The target was an SseB protein N-terminal domain-containing protein.

Target sequence: MGLFNKILNKKQDAQPLMQNNTEDPIENIDGISLLDRHEKGLLDDNSFLRSFGKVKVYYSTPFGDYKDGGSKLFVLPAHNKTAYLPVFTSSARAMEFYEKVGRIGFIIMENSFVSFLTSTKIMNEGNSPIKMGAVIDPGYYGVTIDADILDTVINIMK

Starting binder: SPKIKVDIYEEDGGFLIYIRPPPSPDAEDDEEVIRRMLRLRRILQRMMQEGATKEELEEFVDRFL

Folding the sequences together gives this model.
Amino acid sequence: MGLFNKILNKKQDAQPLMQNNTEDPIENIDGISLLDRHEKGLLDDNSFLRSFGKVKVYYSTPFGDYKDGGSKLFVLPAHNKTAYLPVFTSSARAMEFYEKVGRIGFIIMENSFVSFLTSTKIMNEGNSPIKMGAVIDPGYYGVTIDADILDTVINIMK
Amino acid sequence: SPKIKVDIYEEDGGFLIYIRPPPSPDAEDDEEVIRRMLRLRRILQRMMQEGATKEELEEFVDRFL
């Protein structure tokens, strides 16, 4: 069970550490700033989720080419025949991750986080034997969203 | 109307390709755009695996978009 499942399984009435007197959407959202503020308790779970949905993120395909000439699934293990598809707040973090694990010739998708989750849900509706959730910035924040709550999280972000 | 953007870079061991949605406020929740980006990604990945040149990738992107 990832950290984000804990957030969604808790009652969402936890008090934020600071009052935000503006309800306007955050323009040009900095995903690192949101992750940091949420980690520090300055942003409650629902406010974090709503704001993070519009954050620009970077990700690649789960299946790709490995440096030895073979192909591999470039995901992180999760629970009960599920996995986490890594997604990053910057292209540099995406490149760093995939290069360290020996991936070559990869494609970087850039989209909003909610669009990334929607694309993951679409992929899960196929005939995949392993259902994908998400992990944000593995090796840094490592915030997880399990595969079985994608619809719930997408609805919060809309 | 703005289109999906693709940037292709040659690197050691192949290509680095960025695929970005149209710069439209409504494009981020458009499932048709998402599906089109997924199809583009799948075709480009197959072309790379089959040894396509940068020029072949760029020509396909121009036809696709």

All structures and binding changes described here were computed predictions, and none was confirmed by measurement.

## Candidate 1: Y18→I, D26→T

Were the binder to take on Y18→I and D26→T, the predicted result would be better binding. On the binder's second strand, Y18 had rested against target S91 and I108, and isoleucine kept only I108. Loop position 26 had no lasting contact either way. A β-branched residue may have suited the strand, but the contacts did not explain the gain, as several were also lost elsewhere. This design became the parent, the basis for further edits.

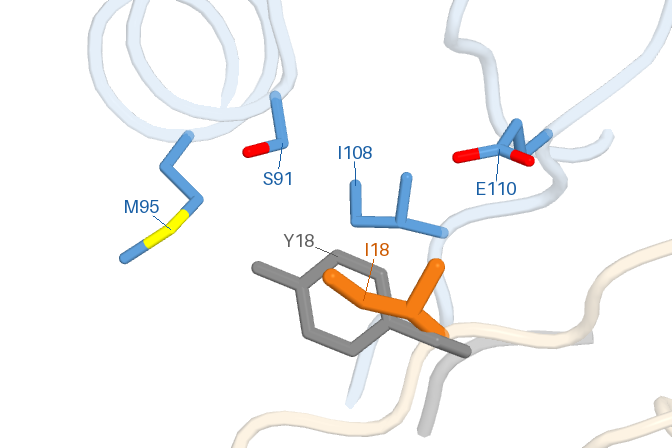
Y18→I, with the old side chain in gray, the new one in orange, and target S91, M95, I108 and E110 in blue. Throughout, dashed lines are the polar contacts of just the one model drawn; the text follows the consensus of the predictions, so the two can differ.

## Candidate 2: D29→E, R35→M

Following D29→E and R35→M, the binder was expected to bind less tightly. Loop position 29 still had no stable partner, and methionine on the first helix met target I122 just as arginine had. Nothing in those contacts accounted for the loss, and the parent stayed.

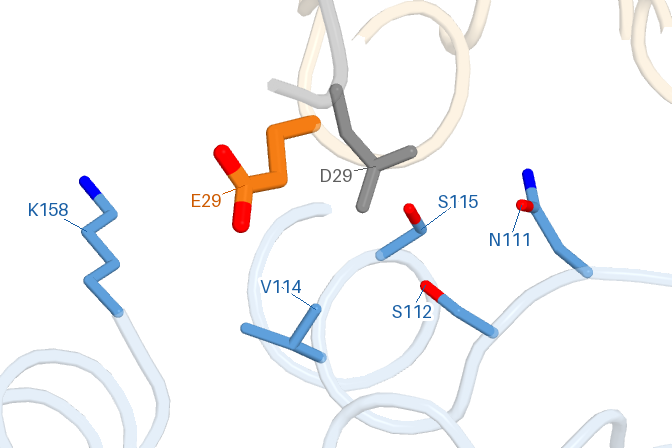
D29→E, shown with target N111, S112, V114 and S115.

## Candidate 3: M37→F, M48→S

Once M37→F and M48→S were introduced, the design became a far weaker binder in the prediction. In the parent's first helix, M37 lay against target M109, and M48 covered target G105 and I107. The variant could not be placed reliably. A rigid ring may have fitted poorly at 37, or serine may have left the nonpolar patch uncovered. Neither edit was kept.

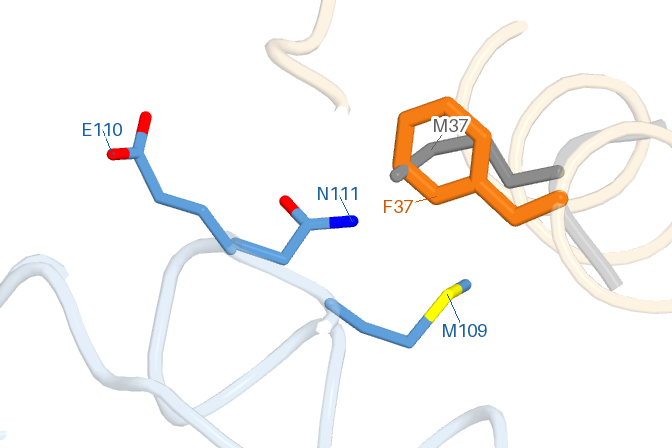
M37→F laid onto the parent's pose, beside target M109, E110 and N111.

## Candidate 4: I19→R, Q49→R

The computed verdict on I19→R with Q49→R was a large loss. Binder I19 had paired its backbone with target I108 and E110 while its side chain met target I107 and M109. Binder Q49, on the first helix, had hydrogen-bonded to target D65. No trustworthy pose emerged, and both edits were dropped. Putting a charge against the hydrophobic target strand was a plausible cause, though that edit was not tested alone.

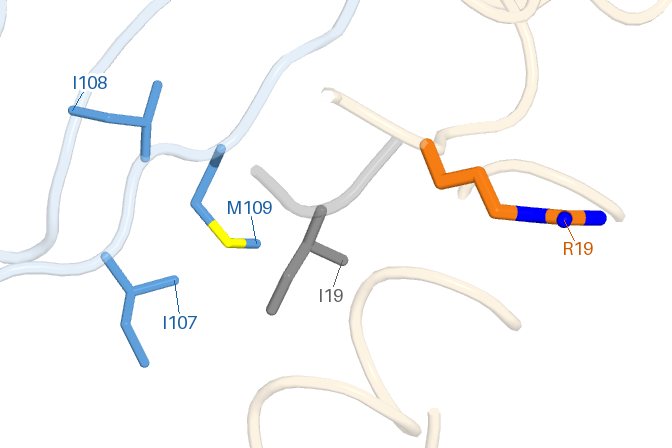
I19→R laid onto the parent's pose, beside target I107, I108 and M109.

## Candidate 5: L16→Q, R41→Q

If L16→Q and R41→Q were made, the prediction ran, binding would improve. On the second strand, Q16 kept leucine's contact with target M95 but left target I108, as did binder I18. On the first helix, Q41 lay across target T61, I107 and M109 like the arginine before it and added a hydrogen bond to T61. Binder Q45 also gained a bond to the backbone of target F63. A neutral amide may have suited this partly nonpolar surface better than a charge, but the edits shared the credit, and both entered the parent.

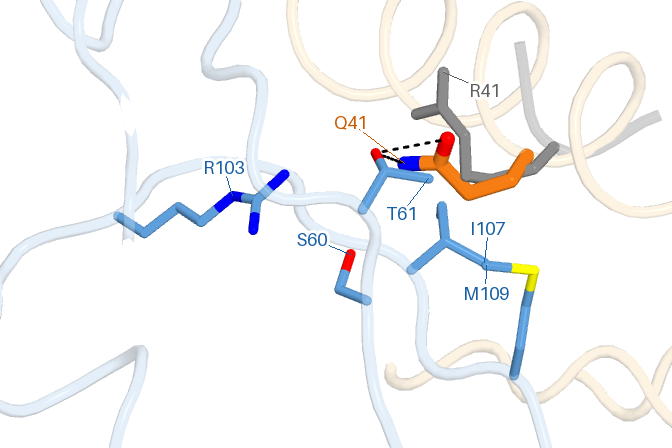
R41→Q among target S60, T61, R103, I107 and M109.

## Candidate 6: Q45→N, M48→N, Q49→H

Predicted affinity after Q45→N, M48→N and Q49→H was sharply reduced. Binder Q45 had hydrogen-bonded to target R103 and the F63 backbone, whereas asparagine, a methylene shorter, only grazed target G105 through I107. Binder N48 merely brushed target G105, giving up methionine's hold on I107. Binder H49 did settle against target D65 with a hydrogen bond, but this apparently could not offset the lost reach at 45 and 48. The parent stood.

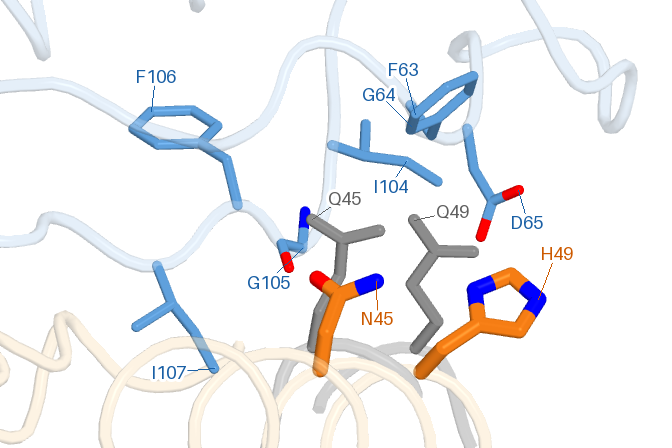
Q45→N and Q49→H, with target F63, D65, G105 and I107.

## Candidate 7: Y9→D, F60→E

Adopting Y9→D and F60→E would, by the prediction, cost binding. Neither position, on the first strand and second helix respectively, engaged the target consistently before or after. Replacing aromatics with acids may have unsettled the binder's own fold, but the interface offered no explanation. The edits were discarded.

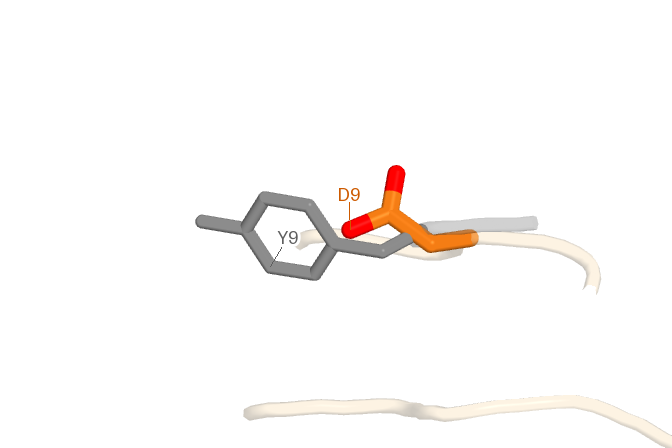
Y9→D, with no target residue near enough to be drawn.

## Candidate 8: E11→K, Q49→N

Following E11→K and Q49→N, the binder was predicted to bind about as tightly as the parent. Previously unengaged, position 11 on the first strand now formed a salt bridge with target E99. Where Q49 had only skimmed the surface, N49 lay against target Y66 and made a backbone hydrogen bond with it. Binder Q45 switched backbone partners from target F63 to G105. Exposed polar contacts often repay little more than the cost of shedding water, which may have applied here. The parent was retained.

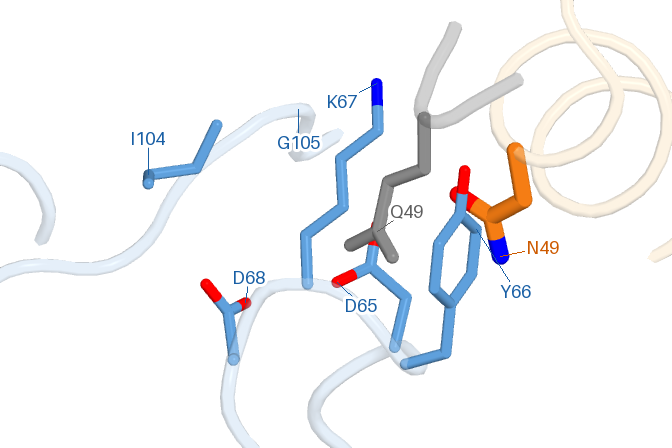
Q49→N, with target D65, Y66, I104 and G105.

## Candidate 9: M37→Y, M48→T

With M37→Y and M48→T in place, the modelled binder became much weaker. The methionines had covered target M109, G105 and I107, and without them no dependable pose was found. As in candidate 3, an aromatic at 37 came with a small polar residue at 48, so either could have been responsible. Both were left behind.

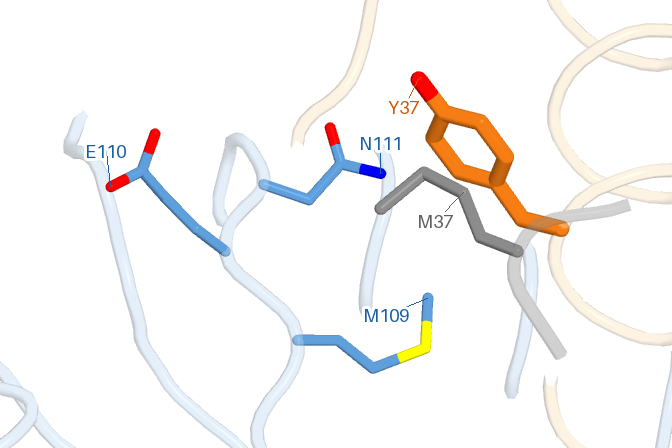
M37→Y, shown with target M109, E110 and N111.

## Candidate 10: I34→T, R46→K

For I34→T with R46→K, the computed verdict was a heavy loss. On the first helix, I34 had nestled against target S115, T118 and S119. Threonine left that helical surface and hydrogen-bonded to target N111, while binder D30 picked up a bond to target S115. Position 46 had no steady partner in either form, so the lost packing at 34 seemed the likelier cause. The parent was unchanged.

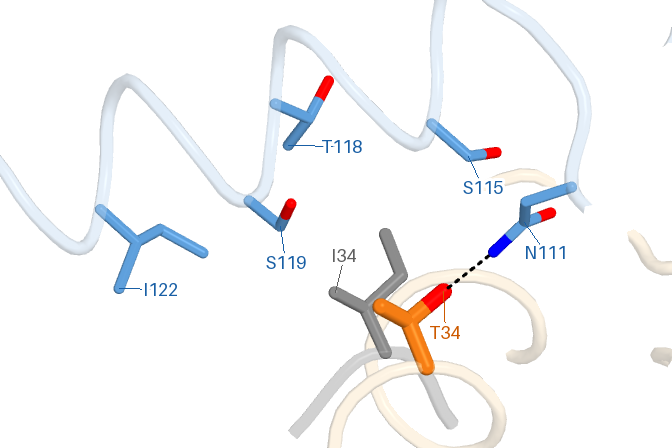
I34→T among target N111, S115, T118, S119 and I122.

## Candidate 11: Q16→R, I18→G, E50→Q

If Q16→R, I18→G and E50→Q were made, binding was expected to be badly compromised. Binder R16 still met target M95, position 18 had made only glancing contact anyway, and helix position 50 remained unengaged. Farther off, binder Q41 and Q45 lost their hydrogen bonds to target T61 and F63, although the helix gained contacts around 35 and 38. Glycine may have loosened the second strand and let the helix shift. None of the edits was carried forward.

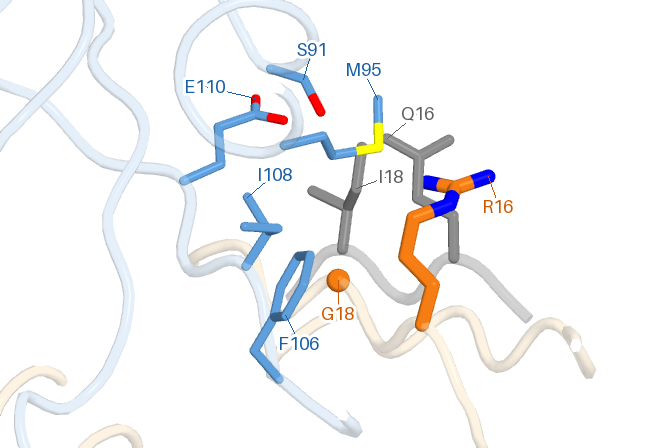
Q16→R and I18→G, with target S91, M95, F106 and I108.

## Candidate 12: A27→D, D29→T, Q49→N

Computed affinity after A27→D, D29→T and Q49→N was improved. Binder N49 turned a glancing approach into a hydrogen bond with target D65, and binder I34 extended its contact to target I122. The loop positions made no persistent contact before or after. Since Q49→N had also appeared in the neutral candidate 8, the loop edits may have helped indirectly, perhaps in seating the helix that follows them. All three passed into the parent.

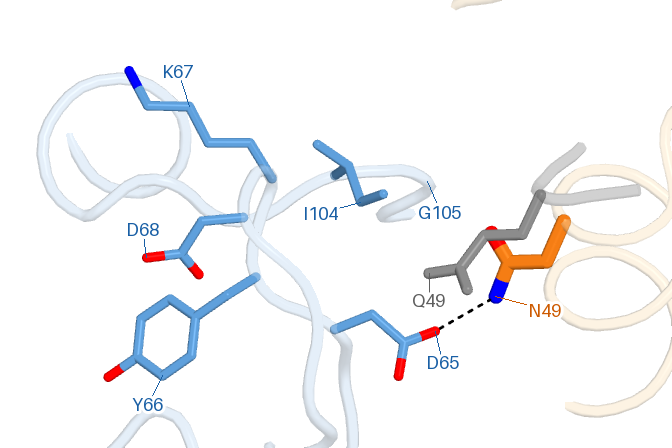
Q49→N, shown with target D65, Y66, K67 and D68.

## Candidate 13: D7→E, D12→N

Were the binder to acquire D7→E and D12→N, the modelled result would be weaker binding. Neither the first-strand position nor the loop position held the target in either version. Elsewhere, binder I34 and L38 slipped off target I122 and M109, and binder Q45 traded the backbone of target F63 for G105. How such mild edits would cause this was unclear, and they were not kept.

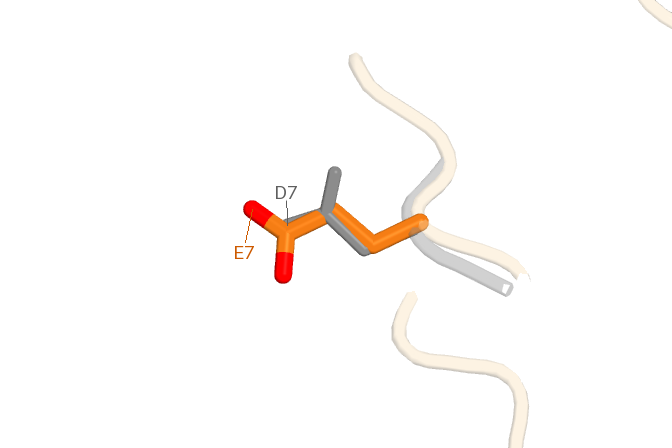
D7→E, with no target residue close enough to show.

## Candidate 14: R20→K, Q41→F

After R20→K and Q41→F, the binder was predicted to hold the target less tightly. On the second strand, K20 still lay along target E110 but lacked arginine's salt bridge. Binder F41 covered the same residues as glutamine but could not hydrogen-bond to target T61. Binder Q45 also left target F63 and R103 for G105 and I107. The loss of polar partners seemed a reasonable explanation, and the parent remained.

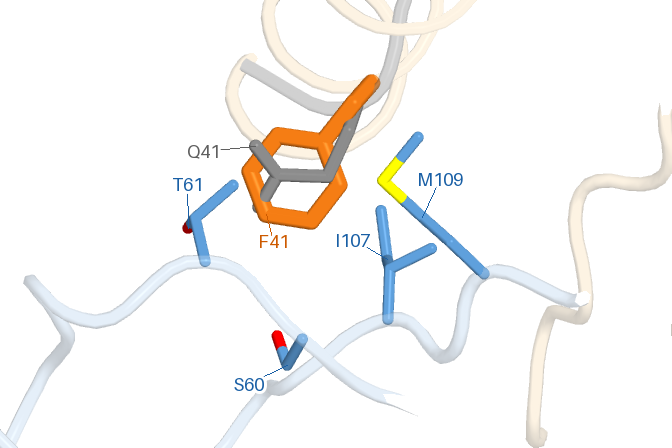
Q41→F, with target S60, T61, I107 and M109.

## Candidate 15: R35→L, L44→R, Q45→G

Once R35→L, L44→R and Q45→G went in, predicted binding became far weaker. Along the parent's first helix, R35 had touched target I122, L44 had sat against target I107, and Q45 had bonded to target F63 and R103. The variant's placement was too uncertain to read. A charge facing I107 could have done harm, as could a glycine that removed the amide and weakened the helix. The whole set was dropped.

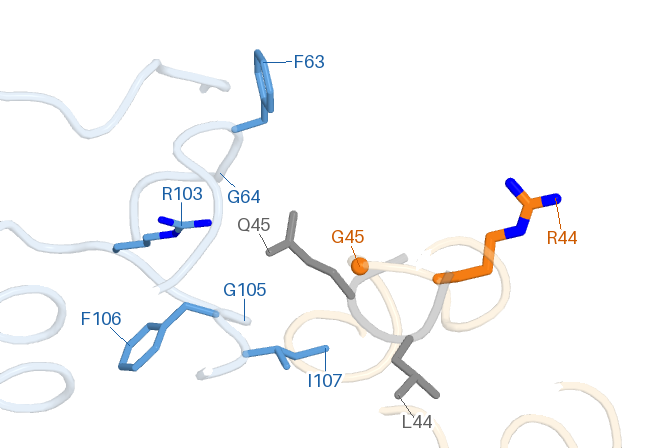
Q45→G and L44→R laid onto the parent's pose, with target F63, R103, G105 and I107.

## Candidate 16: R20→I, Q45→Y

The predicted verdict on R20→I with Q45→Y was a large loss. Isoleucine stayed against target E110 but had no charge to pair with it. Tyrosine lay over target G105 and I107 and bonded to D65, abandoning F63 and R103. Binder Q41 also lost its bond to target T61, and binder I34 and R35 left target I122. The ring's new contacts seemingly could not replace all this, and neither edit was retained.

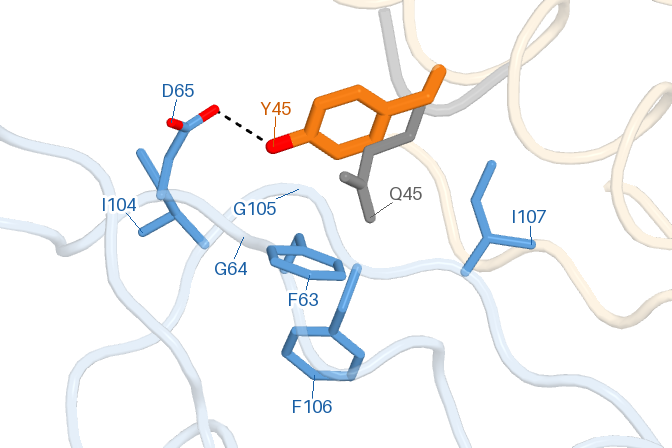
Q45→Y, with target F63, D65, G105 and I107.

## Candidate 17: L38→F, Q41→R, M48→F

If L38→F, Q41→R and M48→F were made, binding was expected to suffer. Binder F38 added target T61 to its contact with M109, but R41 lacked glutamine's hydrogen bond to T61, and binder F48 kept target G105 while losing I107. The helix again let go of target I122. This fitted a preference for glutamine at 41 without isolating it, and the parent stayed.

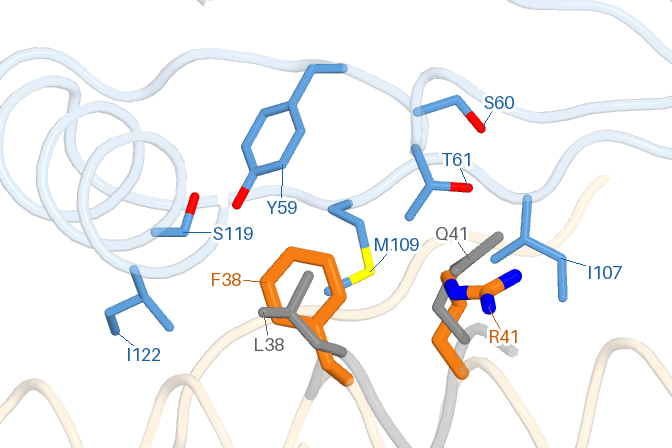
Q41→R and L38→F, with target T61, I107, M109 and I122.

## Candidate 18: I19→V, P21→I

Modelled affinity after I19→V and P21→I was greatly reduced. Binder V19 preserved the strand pairing, but its side chain met target M109 instead of I107, and binder L38 lost its own contact with M109. In the adjoining loop, I21 kept target N111 and added a backbone bond to target E110, which proline's nitrogen cannot donate. The contacts hardly explained so large a drop, though losing proline's rigidity may have contributed. Both edits were discarded.

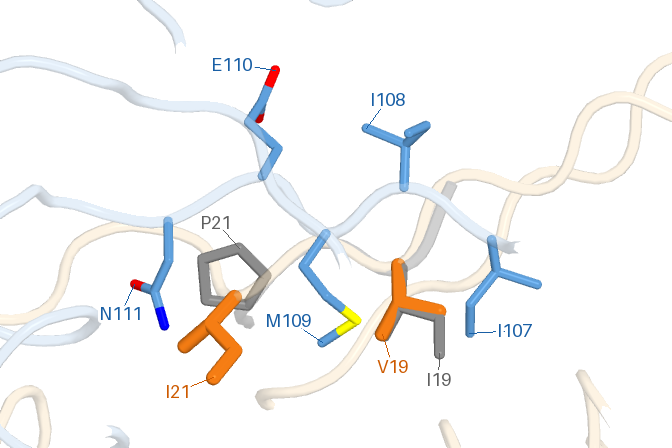
I19→V and P21→I, along target I107 through N111.

## The final design

The best design was candidate 12, predicted to bind far better than the start. It carried L16→Q, Y18→I, D26→T, A27→D, D29→T, R41→Q and Q49→N, and its interface was modelled with confidence.

Final sequence: SPKIKVDIYEEDGGFQIIIRPPPSPTDETDEEVIRRMLRLQRILQRMMNEGATKEELEEFVDRFL

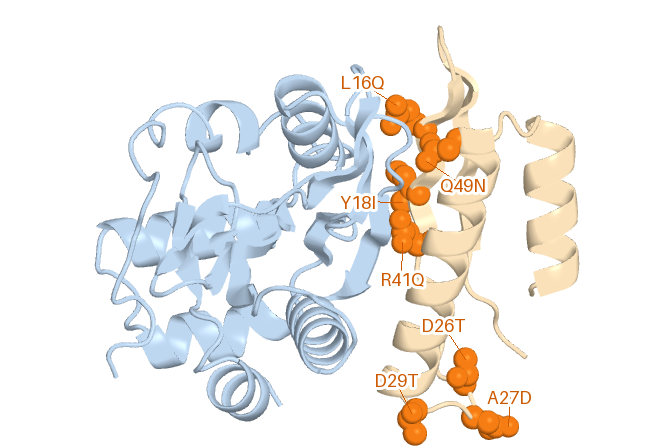
The final complex, with the target in pale blue, the binder in pale orange, and side chains that differ from the start as orange spheres.

## What the target wanted

The predictions favored a binder strand paired with target I108 and E110 through the backbones of I17 and I19, with hydrophobic side chains over target I107 and M109. Those isoleucines supplied that cover together with binder M37, L38, L44 and M48, while binder I34 met the target helix from S115 to I122.

Around this core, the favored side chains were polar and of the proper reach: arginine at 20 for target E110, glutamine at 41 for target T61, glutamine at 45 for target F63 and R103, and asparagine at 49 for target D65. Binder Q16 and P21 flanked the paired strand, against target M95 and N111.

Because edits always came in groups, each preference remained an inference. The predictions argued against charges at 19 or 44, aromatics at 37, small polar residues at 34 or 48, glycine in the contacting strand or helix, and giving up the polar contacts at 20, 41 and 45 for hydrophobic bulk.